The target is the anti-sigma factor antagonist from Synergistota.

Target sequence: MKIDISKSGNSARVNLAGSMYVEDSASVREKLIGLIEDGVSTLTLDLGGLDYIDSSGLGVLISIHKRCLQKGGRMTVTGLRGMVEELFKLTRLDLVFDVAKH

Starting minibinder sequence: SIYEEIDEWIIQTLKKIARKFINGELTKSFFREALKMMRLVAFAIGPEPSPKLKEAMRYVEIAAEAIKNGATRKEVKKIAKKILEILNQ

Backbone model:
């Protein structure tokens, strides 16, 4: 799995690519929480490169979302496709996250 | 109230997931992941779940654990039907 972070001021764009499994979760959590703790208030999470995510990876995204809200910021999810999009729709996570159209 | 609305959409989503599994539309593995995600959603977003949702979530955990431990599709289907039974009360 690859993670690419572009930070500008209090905004950050994070691209995740490949497959996100439990072994990726701690690293992703650490990096994204760090952005929020460093003052990022607008976080865009682009999942367009992501082919797979399991429940542990999704738990990380939920915890980051909550941390953004606690700090008065926001997180937007974009680029959902394939199996990941199906999972978000089936579980209604499009109602939890601010999901942008492709 | 907004809390009742959140509880209700979690219930409706769980019903849909259980029906799809019972109808053969989901693999055991995908069903397990969807159930675990619904548990995370229920405890992460909403207020204290209603007694009905709390009871159903116990069987959600039982189903997820059973699949992890090698339960047959038939055994898991029984648990999925119990989840629907609770949620339809």
């Amino acid at each position: 799995m690859k993670i690419d972070i572009s930070k500008s001021g209090n905004s950050a764009r994070v691209n995740l690519a490949g497959s996100m499994y439990v072994e990726d979760s701690a690293s992703v959590r650490e990096k994204l929480i760090g952005l929020i703790e460093d003052g990022v208030s607008t976080l865009t999470l682009d999942l367009g490169g992501l082919d797979y995510i399991d429940s542990s990876g999704l738990g990380v995204l939920i915890s980051i979302h909550k941390r953004c809200l606690q700090k008065g910021g926001r997180m937007t999810v974009t680029g959902l496709r394939g199996m990941v999009e199906e999972l978000f729709k089936l579980t209604r996570l499009d109602l939890v996250f601010d999901v942008a159209k492709h | 109230s907004i809390y009742e609305e959140i509880d209700e959409w979690i219930i409706q989503t769980l019903k849909k997931i259980a029906r799809k599994f019972i109808n053969g539309e989901l693999t055991k593995s995908f069903f397990r992941e969807a159930l675990k995600m619904m548990r995370l959603v229920a405890f992460a977003i909403g207020p204290e779940p209603s007694p009905k949702l709390k009871e159903a979530m116990r069987y959600v955990e039982i189903a997820a654990e059973a699949i992890k431990n090698g339960a047959t599709r038939k055994e898991v289907k029984k648990i999925a039907k119990k989840i629907l039974e609770i949620l339809n009360q």

Every structure and binding outcome here comes from computation rather than experiment.

Applied to the starting binder, V41->S is predicted to be detrimental to binding. V41, on the binder's second helix, only grazes target L93, and the serine cannot be placed reliably. A small polar group probably suits these nonpolar surroundings poorly. The starting binder remains the template, the best design so far, on which each candidate is built.

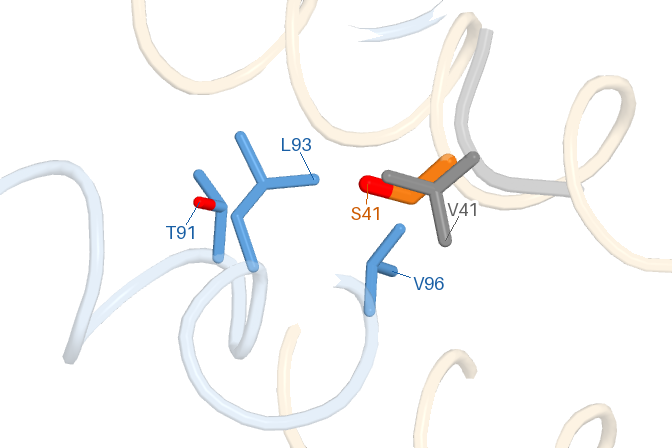
V41->S is shown near target T91, L93 and V96, with the old side chain gray, the new one orange and target residues blue. Here and below, any dashes link polar atoms that lie close in one sampled model; the text goes by what most predictions agree on, which may be fewer bonds.

Carrying L40->F, the binder is predicted to bind less well than the template. L40, on helix 2, lightly brushes target S55, G59 and I62. The phenylalanine's position is uncertain, so crowding by the ring is only a possible explanation.

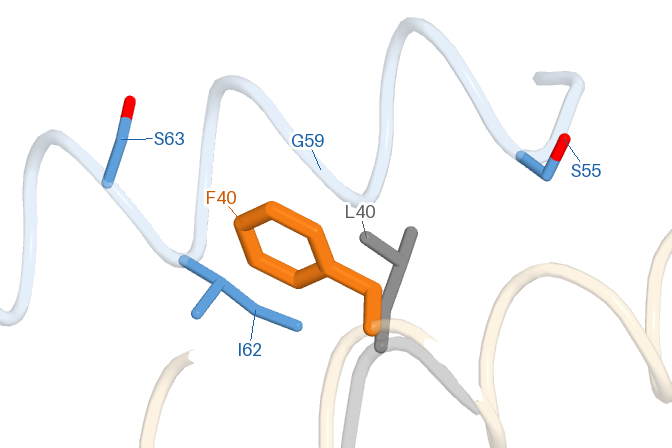
L40->F is shown with target S55, G59, I62 and S63.

Following M37->T, the binder is expected to bind far more tightly. The methionine on helix 2 lies against target D54, S55, L58 and L87, whereas threonine keeps L58 and meets T91 and L93. Binder L40 also gains contact with target G59, and binder V41 with target V96, suggesting that the shorter side chain lets the helix sit closer. This candidate becomes the template.

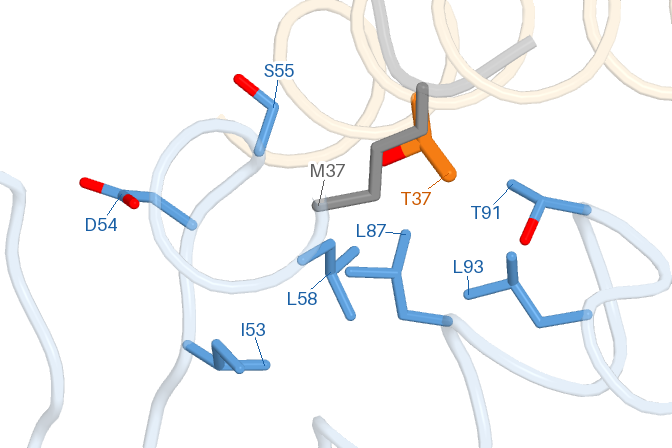
M37->T is shown with target D54, S55, L58, L87, T91 and L93.

Applied to this template, T37->W is predicted to be highly detrimental. Tryptophan keeps the threonine's partners and adds target I53, S55, L87 and F88. However, as neighboring contacts rearrange, binder K36 loses its hydrogen bond to target S55, and the contacts just gained with target G59 and V96 disappear. The bulky ring may prop the helix away despite touching more residues itself.

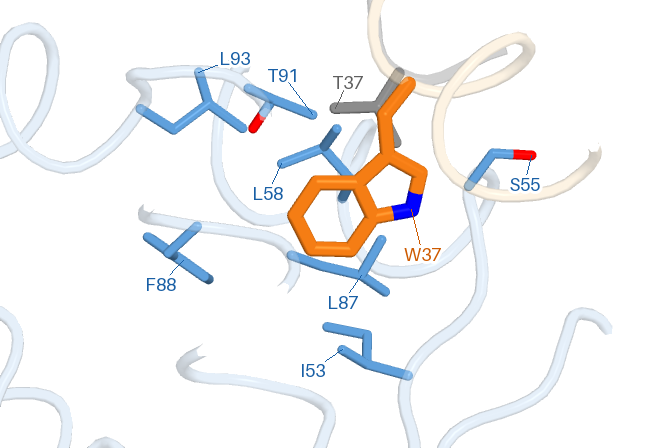
T37->W is shown with target I53, S55, L58, L87, F88, T91 and L93.

With I45->L, the binder is essentially unchanged in predicted binding. Either side chain rests against target V96 from helix 2, so the two isomers appear to do the same job. The template keeps I45.

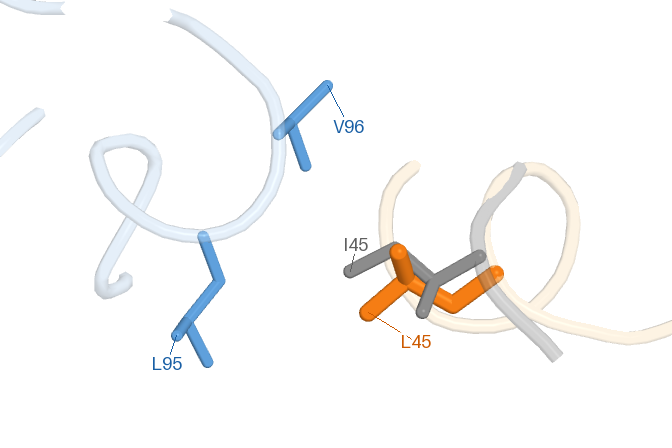
I45->L is shown with target L95 and V96.

Following F30->D, the binder is expected to bind far less tightly. F30, on helix 2, covers target M83, E86, L87 and L90, while aspartate has no reliable placement. Putting a negative charge on this largely hydrophobic patch, beside target E86, is probably costly.

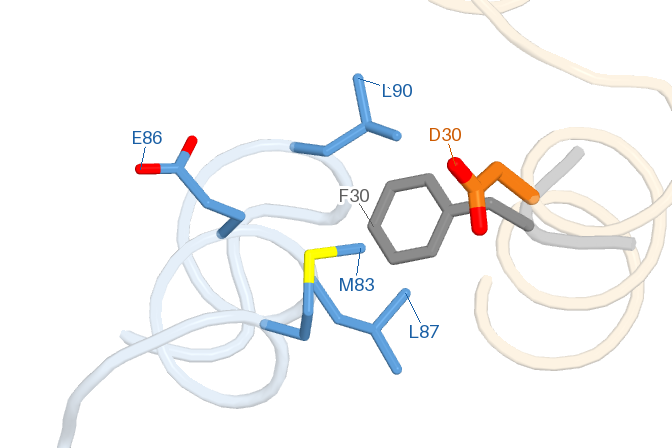
F30->D is shown with target M83, E86, L87 and L90.

The change V41->I is predicted to benefit binding. Valine contacts target V96 in the template, whereas isoleucine settles against target L93. Its extra carbon may fit this hydrophobic spot better in the present setting, and the change is carried forward.

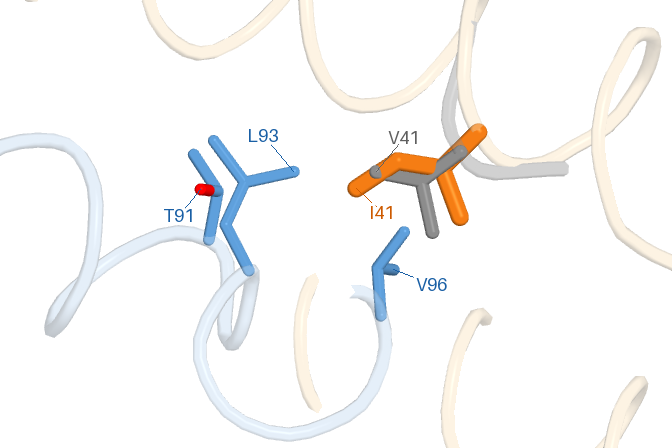
V41->I is shown with target T91, L93 and V96.

Carrying E33->L/F43->A/I45->L, all on helix 2, the binder improves in predicted binding and becomes the template. L33 gives up the glutamate's hydrogen bond to the target S55 backbone, keeps contact with target D54, and lies against S55 and L87. Position 43 has no lasting target contact before or after, and position 45 keeps target V96 but loses I62.

Elsewhere, binder L40 trades target I62 for S55, binder I41 gains target T91, and the backbone of binder A44 loses a hydrogen bond to target K66. Nonpolar packing by L33 may help, but no single change can be credited.

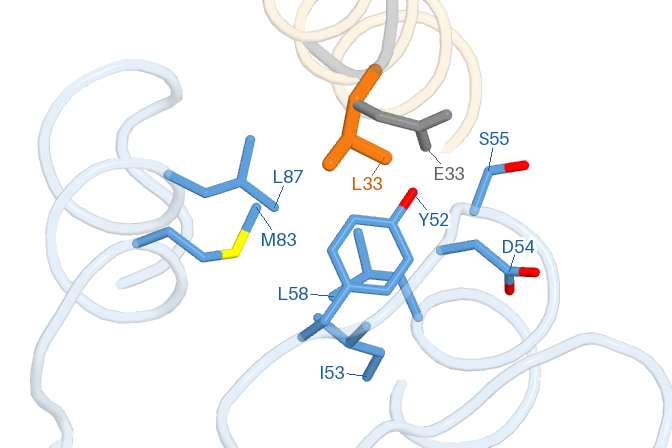
E33->L is shown with nearby target residues, including D54, S55 and L87.

Following F31->L, the binder is expected to bind about as tightly as the template. Neither residue at this helix 2 position engages the target steadily. A new contact between binder K16 and target L90 brings no clear advantage, and F31 stays.

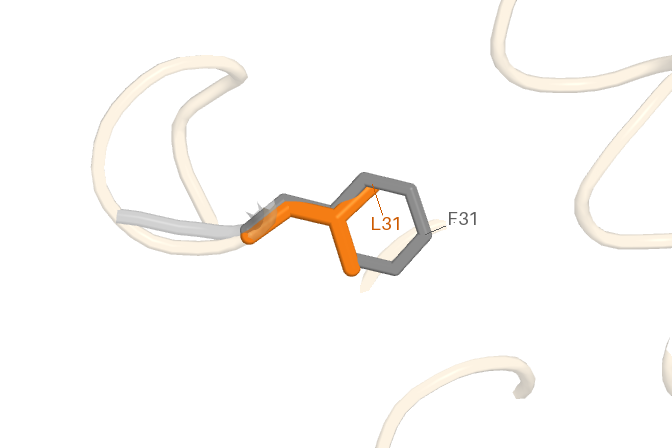
F31->L is shown with no target residue close enough to draw.

Applied to the template, L33->R is predicted to be strongly detrimental. Arginine abandons the leucine's contacts with target D54, S55 and L87 to lie against target Y52 and hydrogen-bond to the I53 backbone. The new bond apparently cannot repay the lost packing.

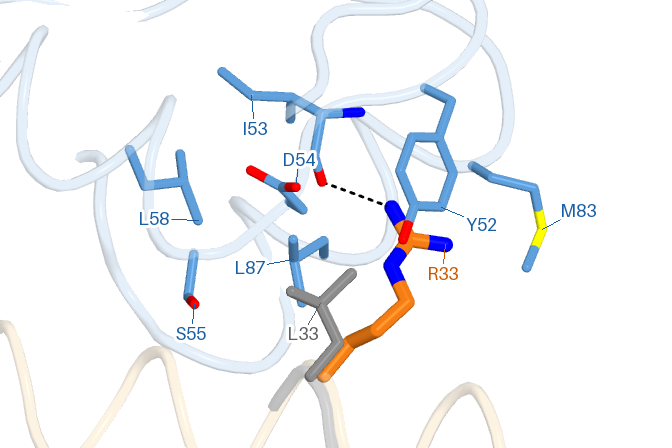
L33->R is shown with target Y52, I53, D54, S55 and L87.

Carrying K16->I/K20->T/F30->L, the binder is greatly impaired in predicted binding. On helix 1, K16 skims target L90 and K20 rests against it, but neither replacement holds a target contact. L30 keeps target M83, E86 and L90 but misses L87. Binder L40 and I41 also lose contacts, although T13 and L33 gain some. Thinner coverage of target L87 and L90 is a plausible cause, but the changes cannot be judged separately.

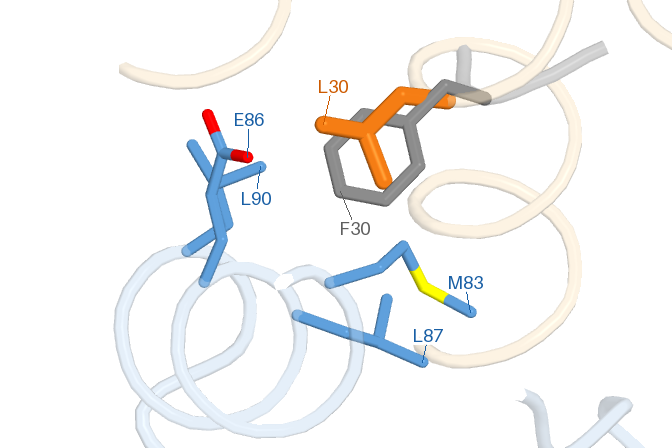
F30->L is shown with target M83, E86, L87 and L90.

Following W9->E, the binder is expected to bind more tightly. Tryptophan on helix 1 leans on target R92 and L95, whereas glutamate forms a salt bridge with R92. Binder T13, I17 and L45 also gain contacts with target R92, T91 and L95, respectively. Pairing the arginine's charge seems more useful than covering it with a ring, and this candidate becomes the template.

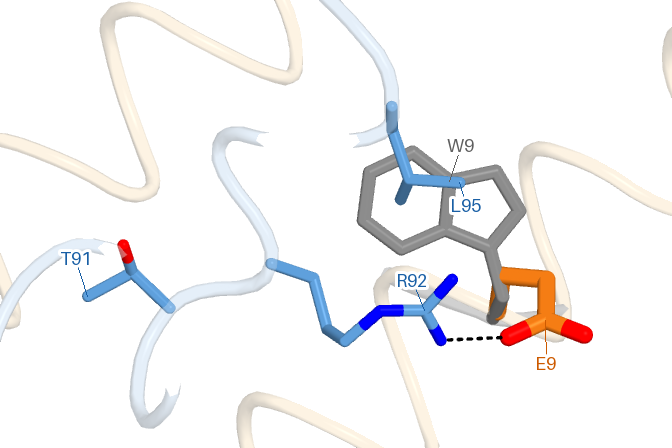
W9->E is shown with target T91, R92 and L95.

The change A18->L is predicted to be neutral for binding. This helix 1 position makes no sustained target contact with either side chain, so the added hydrophobic surface presumably has no partner there. A18 is retained.

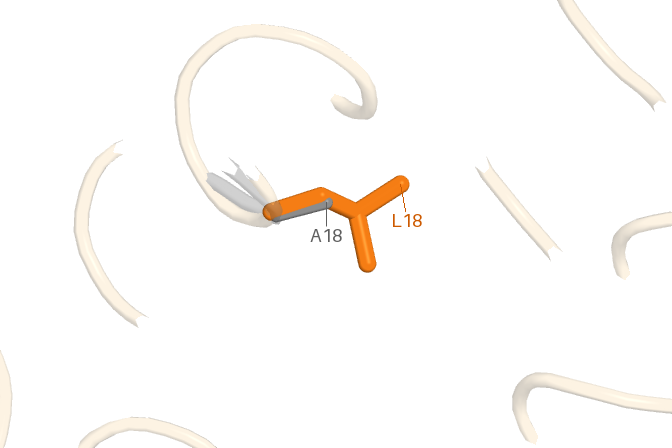
A18->L is shown with no target residue near enough to include.

With I17->R, the binder falls far below the template in predicted binding. I17, on helix 1, nestles against target L90 and T91, while the arginine's placement is unresolved. A long, charged side chain is probably hard to accommodate where a compact hydrophobic one fits.

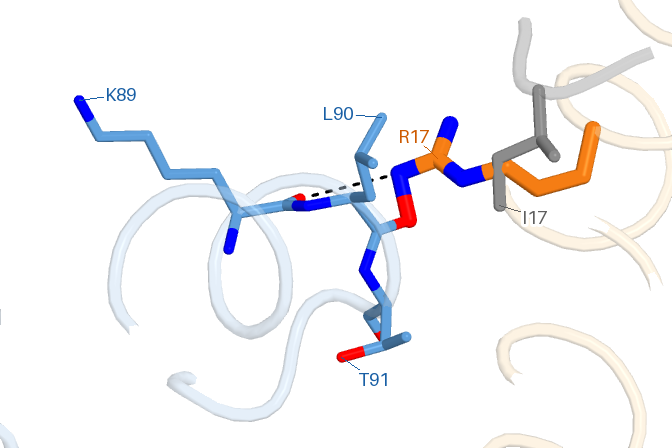
I17->R is shown with target K89, L90 and T91.

Following A43->W, the binder is expected to bind about as tightly as before. Alanine just reaches target K66, and tryptophan only grazes I62 and K66. The backbone of binder A44 regains its hydrogen bond to target K66 without evident benefit. Position 43 appears peripheral, and the template keeps alanine.

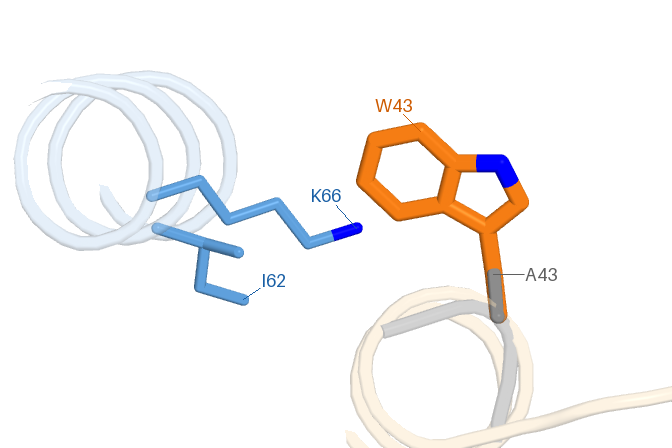
A43->W is shown with target I62 and K66.

Applied to this template, I41->V is predicted to be roughly neutral. Valine keeps target L93 and V96, while binder positions 41 and 17 both lose target T91. The contacts do not explain why isoleucine's earlier advantage is absent here, though the intervening changes may matter. I41 stays.

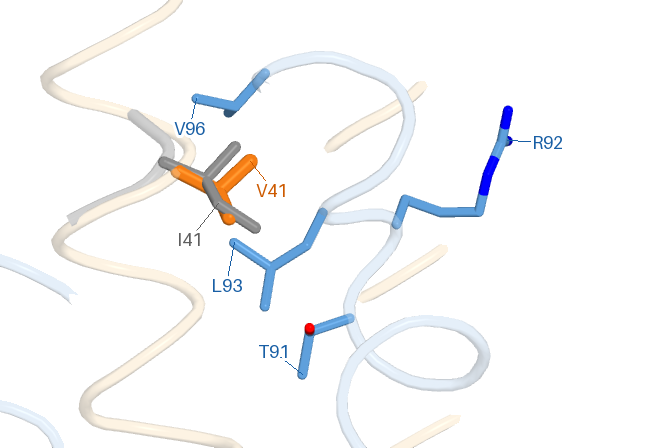
I41->V is shown with target T91, R92, L93 and V96.

Carrying T13->Y/K20->F/K36->Y, the binder is severely impaired in predicted binding. On helix 1, Y13 adds target L90 to the threonine's partners T91 and R92, and F20 keeps the lysine's contact with L90. On helix 2, Y36 still touches target S55 but lacks the lysine's hydrogen bond. Binder I17 also loses target T91. The missing bond or crowding by the rings could be responsible, but no change is tested alone.

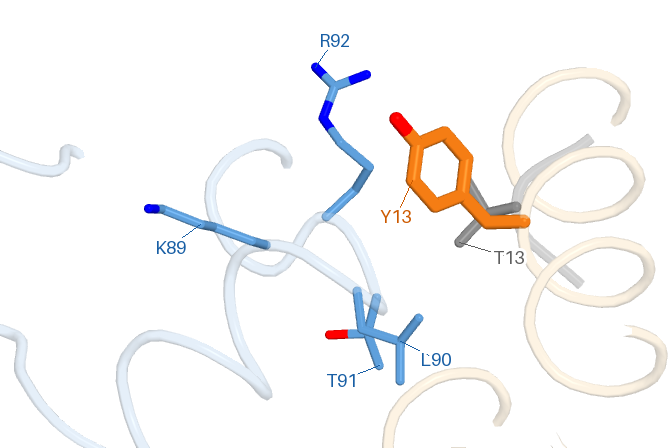
T13->Y is shown with target K89, L90, T91 and R92.

The best design overall carries W9->E/E33->L/M37->T/V41->I/F43->A/I45->L. It is predicted to bind far better than the starting binder, and its interface is modelled with confidence.

Final sequence: SIYEEIDEEIIQTLKKIARKFINGELTKSFFRLALKTMRLIAAALGPEPSPKLKEAMRYVEIAAEAIKNGATRKEVKKIAKKILEILNQ

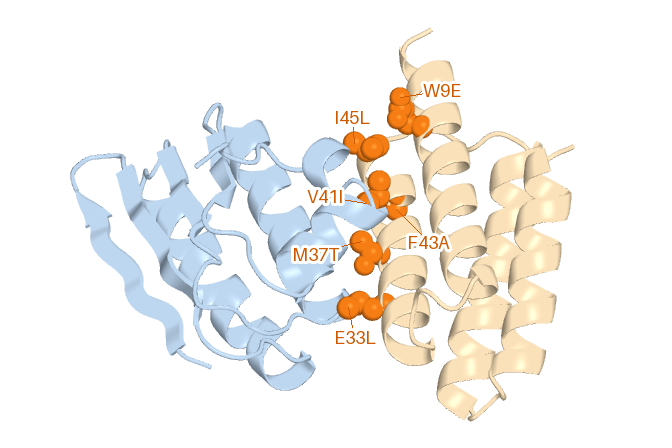
The final complex is shown with the target pale blue, the binder pale orange and side chains that differ from the start as orange spheres.

Against this target, the predictions favor a mostly nonpolar face on binder helix 2. F30 covers target M83, L87 and L90, with L33 alongside on target L87. A compact threonine at 37 fits against target L58, T91 and L93 and does far better than methionine or tryptophan. Aliphatic residues complete the face: leucine at 40 over target G59, isoleucine or possibly valine at 41 by target L93, and leucine or isoleucine at 45 on target V96.

On helix 1, they favor hydrophobic I17 against target L90 and T91, and glutamate at 9 to pair with target R92. They also support keeping binder T13, K20 and K36, the last hydrogen-bonded to target S55, though that evidence comes only from combined changes. Binder positions 18, 31 and 43 tolerate the replacements tried. The predictions disfavor arginine at 17 or 33, aspartate at 30, serine at 41, and bulky rings at 37 or 40, or at 13, 20 and 36 together.